The site on this DUF1476 domain-containing protein from Alphaproteobacteria poses a problem of mixed chemistry. Its helices and a short loop place nonpolar side chains close to acidic and basic ones, so a binder has to cover hydrophobic surface without stripping water from charges it cannot pair.

Target sequence: MKHATASSTAPASGIDADPRDNVIAYRNMLAGLWASRLMQIPDDAIQSYVAAVHQADLGEPRCDGVVEKLFGDLNRCGVSISREEVRRKLCEFHSRAIMQTRETD

Starting nanobody (VHH) sequence: DVQLQASGGGSVQAGGSLRLSCVASQNIENIVLLGWYRQVPGSQRERVALILPGSIDYAGSVEGRFTISRDNAKNSIYLQMNNLKPEDSAVYYCRALNSGEYWGQGTQVTVSS

Structure prediction before any mutation:
Amino acid sequence: MKHATASSTAPASGIDADPRDNVIAYRNMLAGLWASRLMQIPDDAIQSYVAAVHQADLGEPRCDGVVEKLFGDLNRCGVSISREEVRRKLCEFHSRAIMQTRETD
Amino acid sequence: DVQLQASGGGSVQAGGSLRLSCVASQNIENIVLLGWYRQVPGSQRERVALILPGSIDYAGSVEGRFTISRDNAKNSIYLQMNNLKPEDSAVYYCRALNSGEYWGQGTQVTVSS
């Protein structure tokens, strides 16, 4: 049953220096930047949107929270995109994040 | 094309409260960014509180003291400002962004010690 949407709320942050946390954070940054540009969010608000993308990830397994947020936000703002396309972009950003963080671990 | 009219500014003593209002000329439901910025003479406008797609964000200096909200039926956004401090004194501007960028005319907030 894939229902982790509920209870991982308010996970402890900061202490766990898991290398995968660095990869996921960078992936979410890339995804937030990408979506912000599609929605034409101005530069002074992009960082706020990126933070919201990260928050969407905290309560969901396997990036489902991020997929749902990006899909809903983009379509509500008039950017026509399918869920499958959002997932494909997230996979791309994940691969880039792995490459970018590999040497520091 | 969105026109914004801001109101609710004024003078208060430190620790006081004010509520700012901004009325839009059209439906605000699909606007990408709605929010409040402020400006002290000689400085650039700075972010105060934003309603973004699916989220709300506050500048760290106002978090816990200010609350942004909206009423789509009235095409309005609000900024409730509690526990005001002298450093909150500024002209407050509301902003809307979709395919165009729109600003209100500003409303002055003055907080005395």
């Amino acid at each position: 049953m894939k229902h982790a949407t509920a209870s991982s709320t308010a996970p402890a942050s900061g202490i766990d220096a898991d290398p995968r946390d660095n990869v996921i954070a960078y992936r979410n940054m890339l995804a937030g930047l990408w979506a912000s540009r599609l929605m034409q969010i101005p530069d002074d608000a992009i960082q706020s949107y990126v933070a919201a993308v990260h928050q969407a990830d905290l309560g969901e397994p396997r990036c489902d929270g991020v997929v749902e947020k990006l899909f809903g936000d983009l379509n509500r703002c008039g950017v026509s995109i399918s869920r499958e396309e959002v997932r494909r972009k997230l996979c791309e950003f994940h691969s880039r994040a792995i490459m970018q963080t590999r040497e520091t671990d | 094309d969105v026109q914004l009219q801001a109101s609710g500014g004024g003078s208060v003593q430190a620790g006081g409260s004010l509520r700012l209002s901004c009325v839009a000329s059209q439906n605000i439901e699909n606007i990408v960014l709605l929010g409040w910025y402020r400006q002290v003479p000689g400085s650039q406008r700075e972010r105060v509180a934003l309603i973004l797609p699916g989220s709300i964000d506050y500048a760290g200096s106002v978090e816990g003291r200010f609350t942004i909200s909206r009423d789509n039926a009235k095409n309005s956004i609000y900024l409730q400002m509690n526990n005001l401090k002298p450093e909150d004194s500024a002209v407050y501007y509301c902003r809307a962004l979709n395919s165009g960028e729109y600003w209100g005319q500003g409303t002055q907030v003055t907080v005395s010690s």

All structures and outcomes are computed rather than measured, each effect coming from a comparison of predicted interfaces. Every variant is built on and compared with the template, the best design up to that point. Numbering is sequential along each chain and follows no antibody scheme.

## Variant 1: L50V and L52I

With L50V and L52I in CDR2, computed binding goes down. In the template, binder L50 rests on target A45 and binder L52 on target S48, whereas the variant cannot be placed reliably. Side chains that branch next to the backbone may fit this helix differently, but the two effects cannot be separated. The template is unchanged.

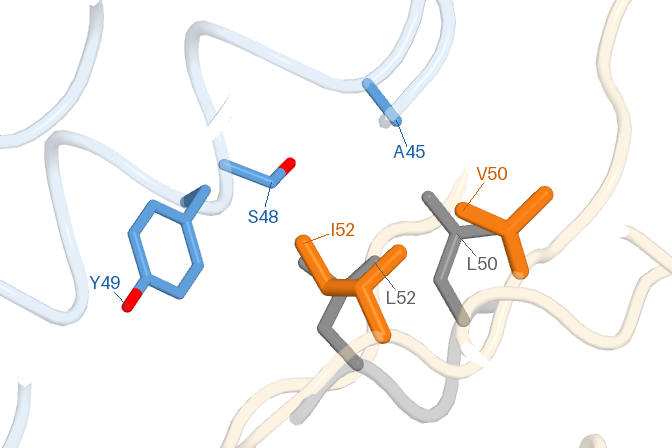
L52I and L50V beside target A45, S48 and Y49, with old side chains in gray, new ones in orange and target residues in blue. Dashes in these pictures mark polar contacts in a single prediction; some don't hold up in repeat predictions, and the text doesn't count them.

## Variant 2: P53Q and S55D

The CDR2 pair P53Q and S55D is predicted to bind worse and is dropped. Binder P53 lies against target D73 and hydrogen bonds through its backbone to target K69, while binder S55 grazes target A52. The variant has no dependable pose. Losing proline's rigidity or adding a negative charge could each contribute.

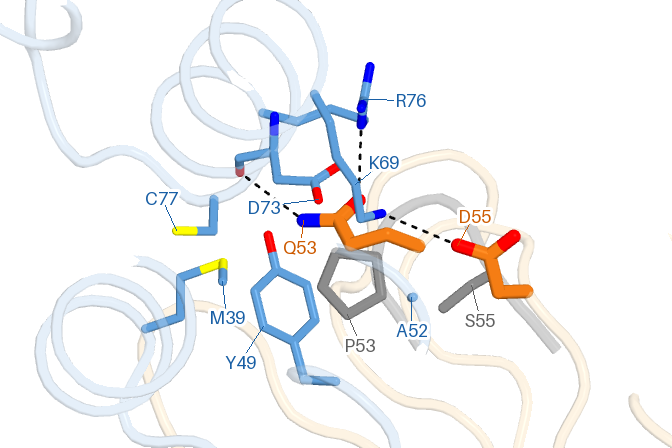
P53Q and S55D with target residues including A52, K69 and D73.

## Variant 3: V32M and P53E

Combining V32M in CDR1 with P53E ranks far worse, so the starting design remains the template. Binder V32 normally touches target C77, but the variant's placement is too uncertain to assign contacts. The new glutamate may be repelled by target D73, and methionine may be too long for valine's place.

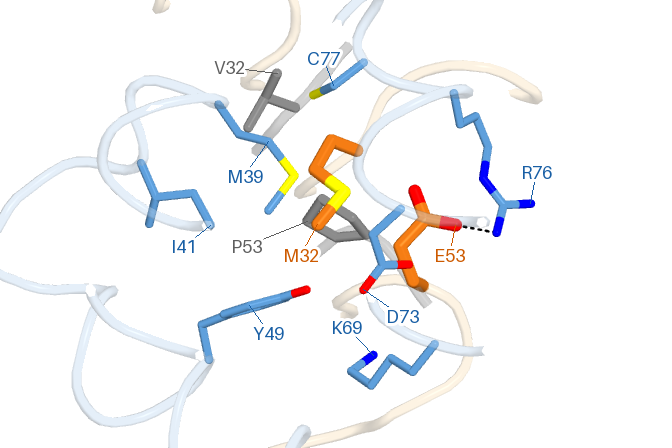
V32M and P53E near target K69, D73, R76 and C77.

## Variant 4: L34M, P53F and I56E

Together, L34M, P53F and I56E are predicted to stabilize the complex, and all three enter the template. Binder F53 gives up proline's backbone hydrogen bond to target K69 but spreads across target M39, I41, Y49, D73, R76 and C77. Binder V32 also gains contact with target R76.

Binder positions 34 and 56 make no consistent target contact before or after. The likeliest explanation is therefore that the aromatic ring covers a largely hydrophobic patch beyond proline's reach, although this variant does not isolate it.

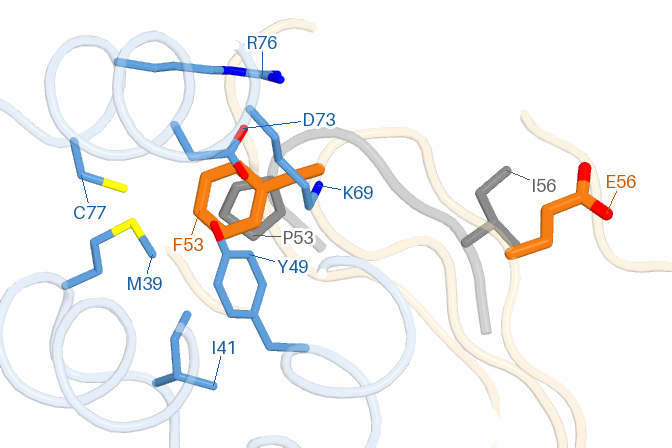
P53F and I56E with target residues including M39, I41, Y49 and C77.

## Variant 5: V32E, L52Y and D57H

Computed binding falls sharply with V32E, L52Y and D57H, and none is kept. In the template, binder V32 meets target R76 and C77, binder L52 meets target S48 and Y49, and binder D57 hydrogen bonds to that same serine. No credible pose emerges for the variant. Added charge, added bulk and an altered hydrogen bond partner are all possible causes.

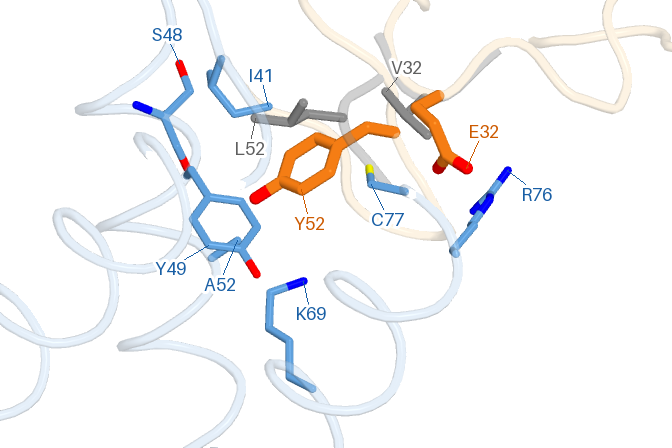
L52Y and V32E laid onto the template's pose, near target S48, Y49, R76 and C77.

## Variant 6: V32T

On its own, V32T ranks worse. Binder T32 keeps valine's contact with target C77 but loses the one with target R76. The two side chains have nearly the same shape, with a hydroxyl replacing a methyl, so the result suggests that this position prefers a nonpolar surface. Valine stays.

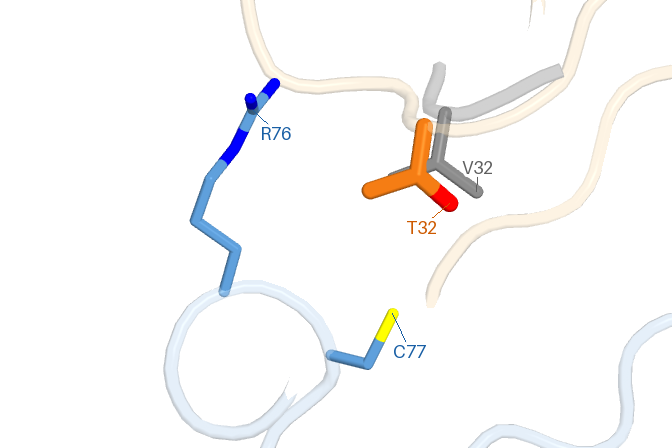
V32T beside target R76 and C77.

## Variant 7: V32A and S55R

V32A with S55R is predicted to destabilize the complex and is set aside. Where valine lies against target R76 and C77, binder A32 only brushes C77. Binder R55 makes fuller contact with target A52 than serine does. That gain may be too small to offset the lost packing, or arginine may carry a cost of its own near target K69.

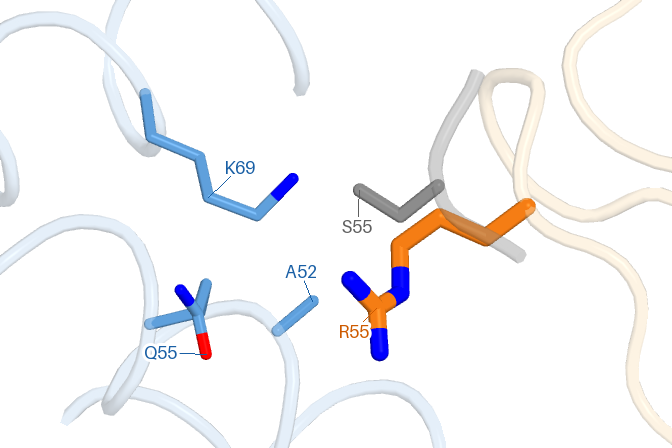
S55R with target A52, Q55 and K69.

## Variant 8: L97E

The CDR3 substitution L97E leaves computed binding about the same, and the template keeps leucine. Binder L97 contacts target I41 and P42, while E97 retains only P42. The tolerance suggests a partly exposed position, where glutamate's methylene groups can lie on the proline while its charge stays in water.

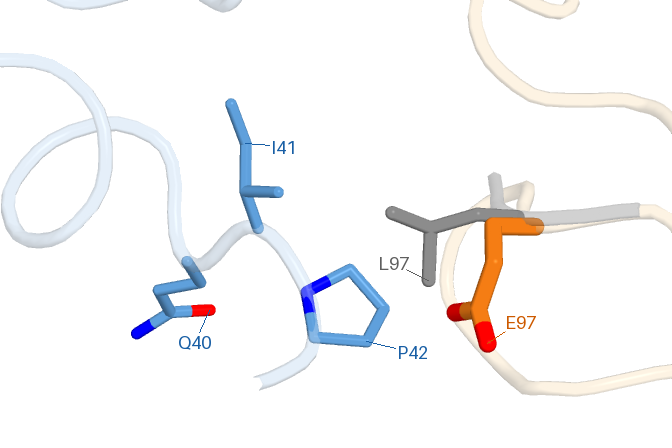
L97E next to target Q40, I41 and P42.

## Variant 9: L50F and D57S

The variant carrying L50F and D57S is predicted to bind worse and is not retained. Binder F50 presses on target A45 and S48, which leucine only skims in this template. Binder S57 preserves aspartate's hydrogen bond to target S48 but not its packing, and binder L52 also loses contact with that serine. The larger ring may gain its contacts at its neighbours' expense, though losing aspartate could equally matter.

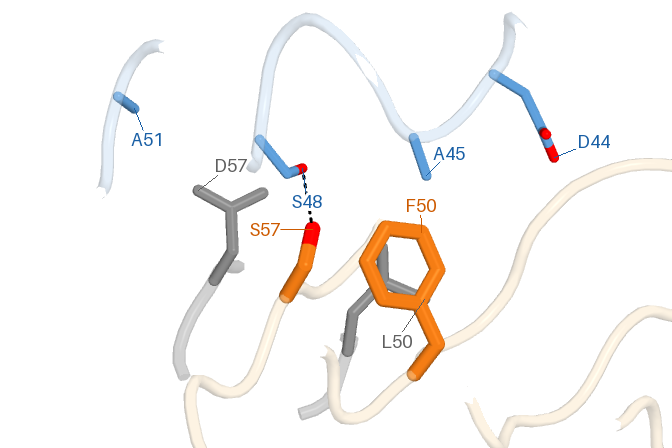
L50F and D57S with target D44, A45, S48 and A51.

## Variant 10: L97F

Computed binding goes up with L97F, which joins the template. Binder L97 contacts target I41 and P42, whereas F97 lies against Q40 and P42. A flat aromatic face plausibly covers this loop and its proline ring more fully. Since glutamate does about as well as leucine here, the benefit may owe more to shape and area than to hydrophobicity alone.

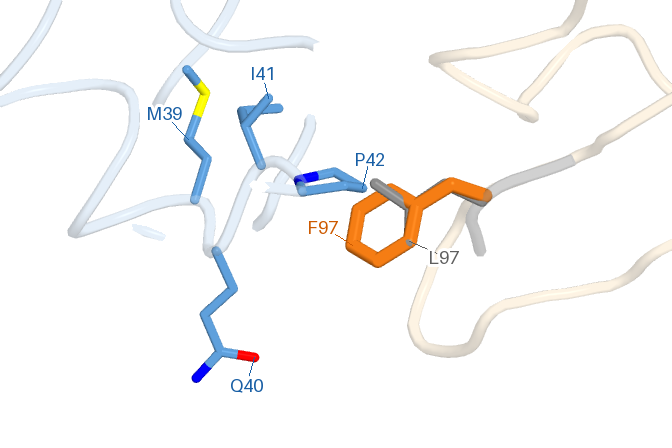
L97F beside target M39, Q40, I41 and P42.

## Variant 11: F53G

F53G ranks far worse and is discarded. The binder's ring contacts target M39, I41, Y49, D73, R76 and C77, while glycine scarcely reaches D73 and R76. Binder F97 also loses target Q40. New contacts, from binder V32 to target C77 and a hydrogen bond from binder S55 to target K69, do not compensate. This single substitution supports F53 as an anchor, although glycine's flexibility may add to the penalty.

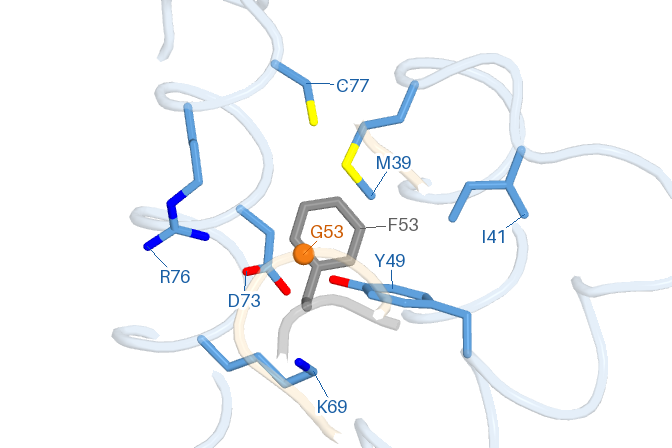
F53G among target residues including M39, I41, Y49, D73 and R76.

## Variant 12: D57E, R95M and F97D

D57E, R95M and F97D together are predicted to destabilize the complex severely, so the template stands. There, binder D57 hydrogen bonds to target S48, binder R95 rests on target P42 and forms a salt bridge with target D44, and binder F97 covers target Q40 and P42.

The variant cannot be positioned with confidence. Methionine cannot form the salt bridge, and aspartate replaces a ring with a negative charge on a loop that faces an acidic residue. Either could be costly, as could the longer side chain at binder position 57.

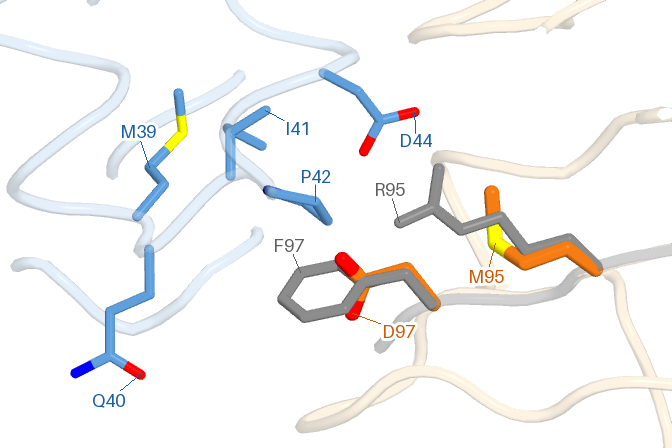
F97D and R95M laid onto the template's pose, near target Q40, I41, P42 and D44.

## Variant 13: I31F and L52I

With I31F and L52I, the design is predicted to bind better and becomes the template. Binder I31 has no persistent target contact, but F31 hydrogen bonds to target R76. That bond uses the backbone, so the ring may act indirectly by shaping CDR1. Binder I52 keeps leucine's contacts with target S48 and Y49, and binder F97 gains target I41.

Neither substitution can be credited alone. L52I also appears in variant 1, so the loss there may reflect L50V or the different template.

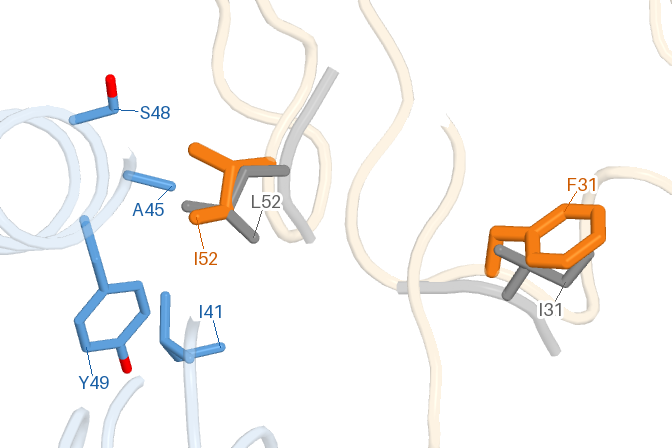
L52I and I31F with target I41, A45, S48 and Y49.

## Variant 14: E29D and G100D

E29D with G100D ranks about level with the template and is not adopted. Binder position 29 hydrogen bonds through its backbone to target R76 with either side chain, and binder position 100 makes no lasting target contact in either form. The unchanged contacts fit the unchanged outcome.

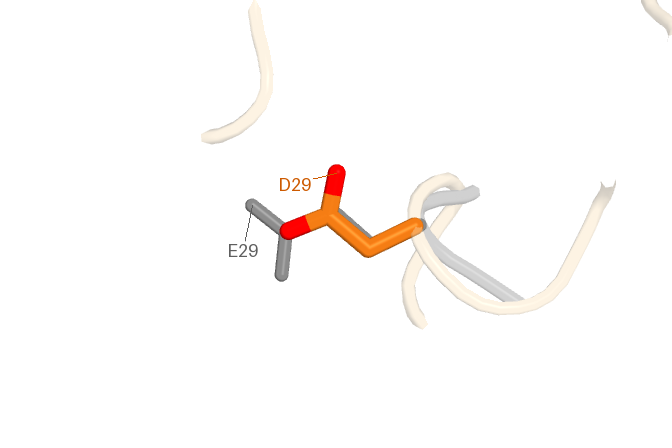
E29D, with no target residue close enough to be drawn.

## Variant 15: F53A

F53A lowers computed binding, and phenylalanine is retained. Binder A53 still touches target M39, Y49 and D73 but loses I41 and C77, and the pose shifts. Binder V32 leaves target R76 for M39, I41 and C77, while binder E29 and F31 lose their backbone hydrogen bonds to target R76. Valine appears to move into some of the space the ring vacates, at the cost of CDR1's hold on the arginine.

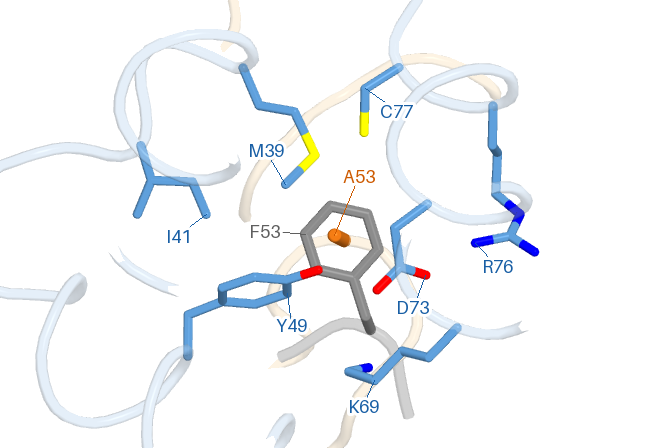
F53A with target residues including M39, I41, Y49, D73 and C77.

## Variant 16: E29D

Alone, E29D makes no appreciable difference to computed binding, and the template keeps glutamate. The binder's backbone hydrogen bond to target R76 persists, as expected for an interaction that does not directly use the side chain. This also argues against two opposing effects cancelling in variant 14.

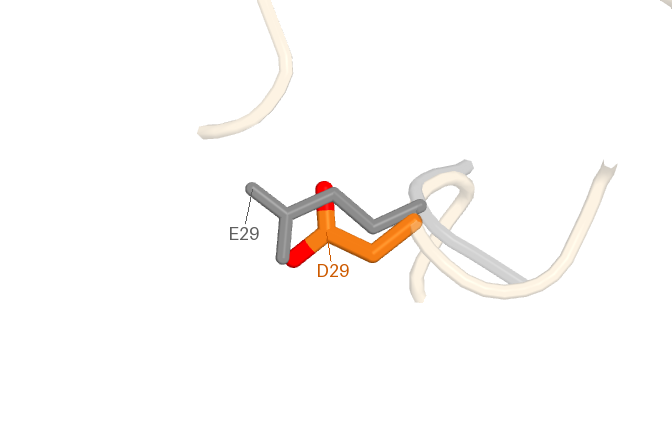
Binder substitution E29D, with no target residue near enough to appear.

## Variant 17: V32W and F53H

The combination of V32W and F53H ranks worse and is not carried forward. Binder W32 contacts target C77 in place of R76. Binder H53 keeps target M39, Y49 and D73 and adds a backbone hydrogen bond to K69, but loses I41 and C77. Target I41 now meets binder I52 instead of F97, and binder F31 loses its bond to target R76. The smaller, more polar histidine may cover the patch less well, and tryptophan may displace CDR1, but their shares are unresolved.

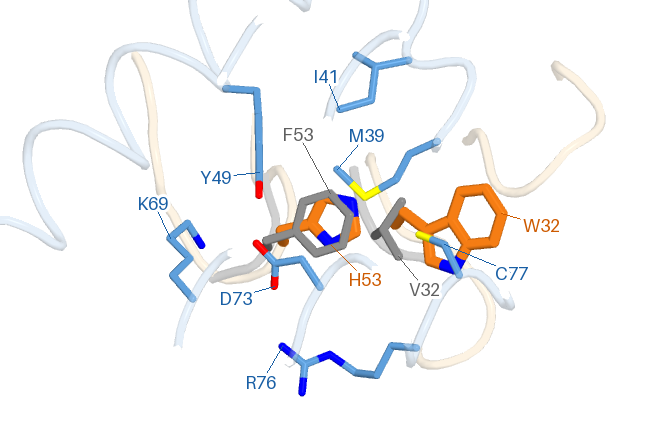
F53H and V32W with target residues including I41, Y49, K69, R76 and C77.

## Final design and what the predictions favor

The best design overall is variant 13, which carries I31F, L34M, L52I, P53F, I56E and L97F. It ranks far better than the starting design, and its interface is predicted with confidence, although whether it really binds is unknown.

Final sequence: DVQLQASGGGSVQAGGSLRLSCVASQNIENFVLMGWYRQVPGSQRERVALIIFGSEDYAGSVEGRFTISRDNAKNSIYLQMNNLKPEDSAVYYCRAFNSGEYWGQGTQVTVSS

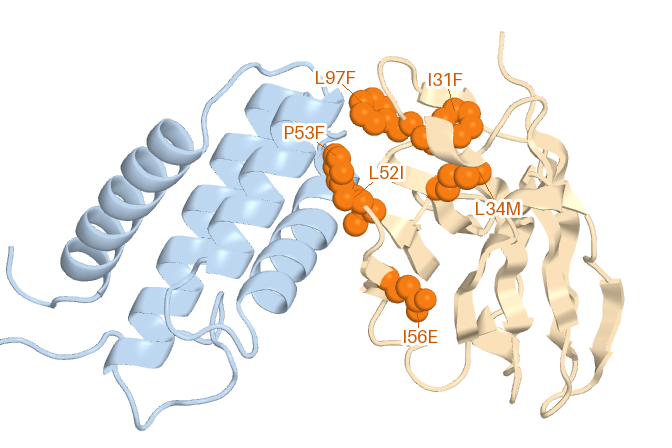
The whole final complex, with the target in pale blue, the binder in pale orange and side chains that differ from the start as orange spheres.

The predictions favor phenylalanine at two binder positions. F53 covers target M39, I41, Y49, D73 and C77 and is the best-supported anchor. F97 lies along target Q40, I41 and P42, at a more tolerant position. In CDR1, they favor a compact, nonpolar valine at position 32 against target R76, which also receives backbone hydrogen bonds from binder E29 and F31. Either acidic residue serves at position 29.

The remaining contacts are not tested individually. Binder I52 supplies aliphatic packing on target S48 and Y49, and binder S55 sits on target A52. Among the polar contacts, binder D57 hydrogen bonds to target S48, and target D44 takes a salt bridge from binder R95 and a hydrogen bond from binder framework residue Y37.

The predictions argue most directly against shrinking binder F53 or making V32 polar. On the weaker evidence of combined substitutions, they also disfavor resizing binder V32, placing polar or acidic side chains at position 53, and replacing binder L50, D57 or R95.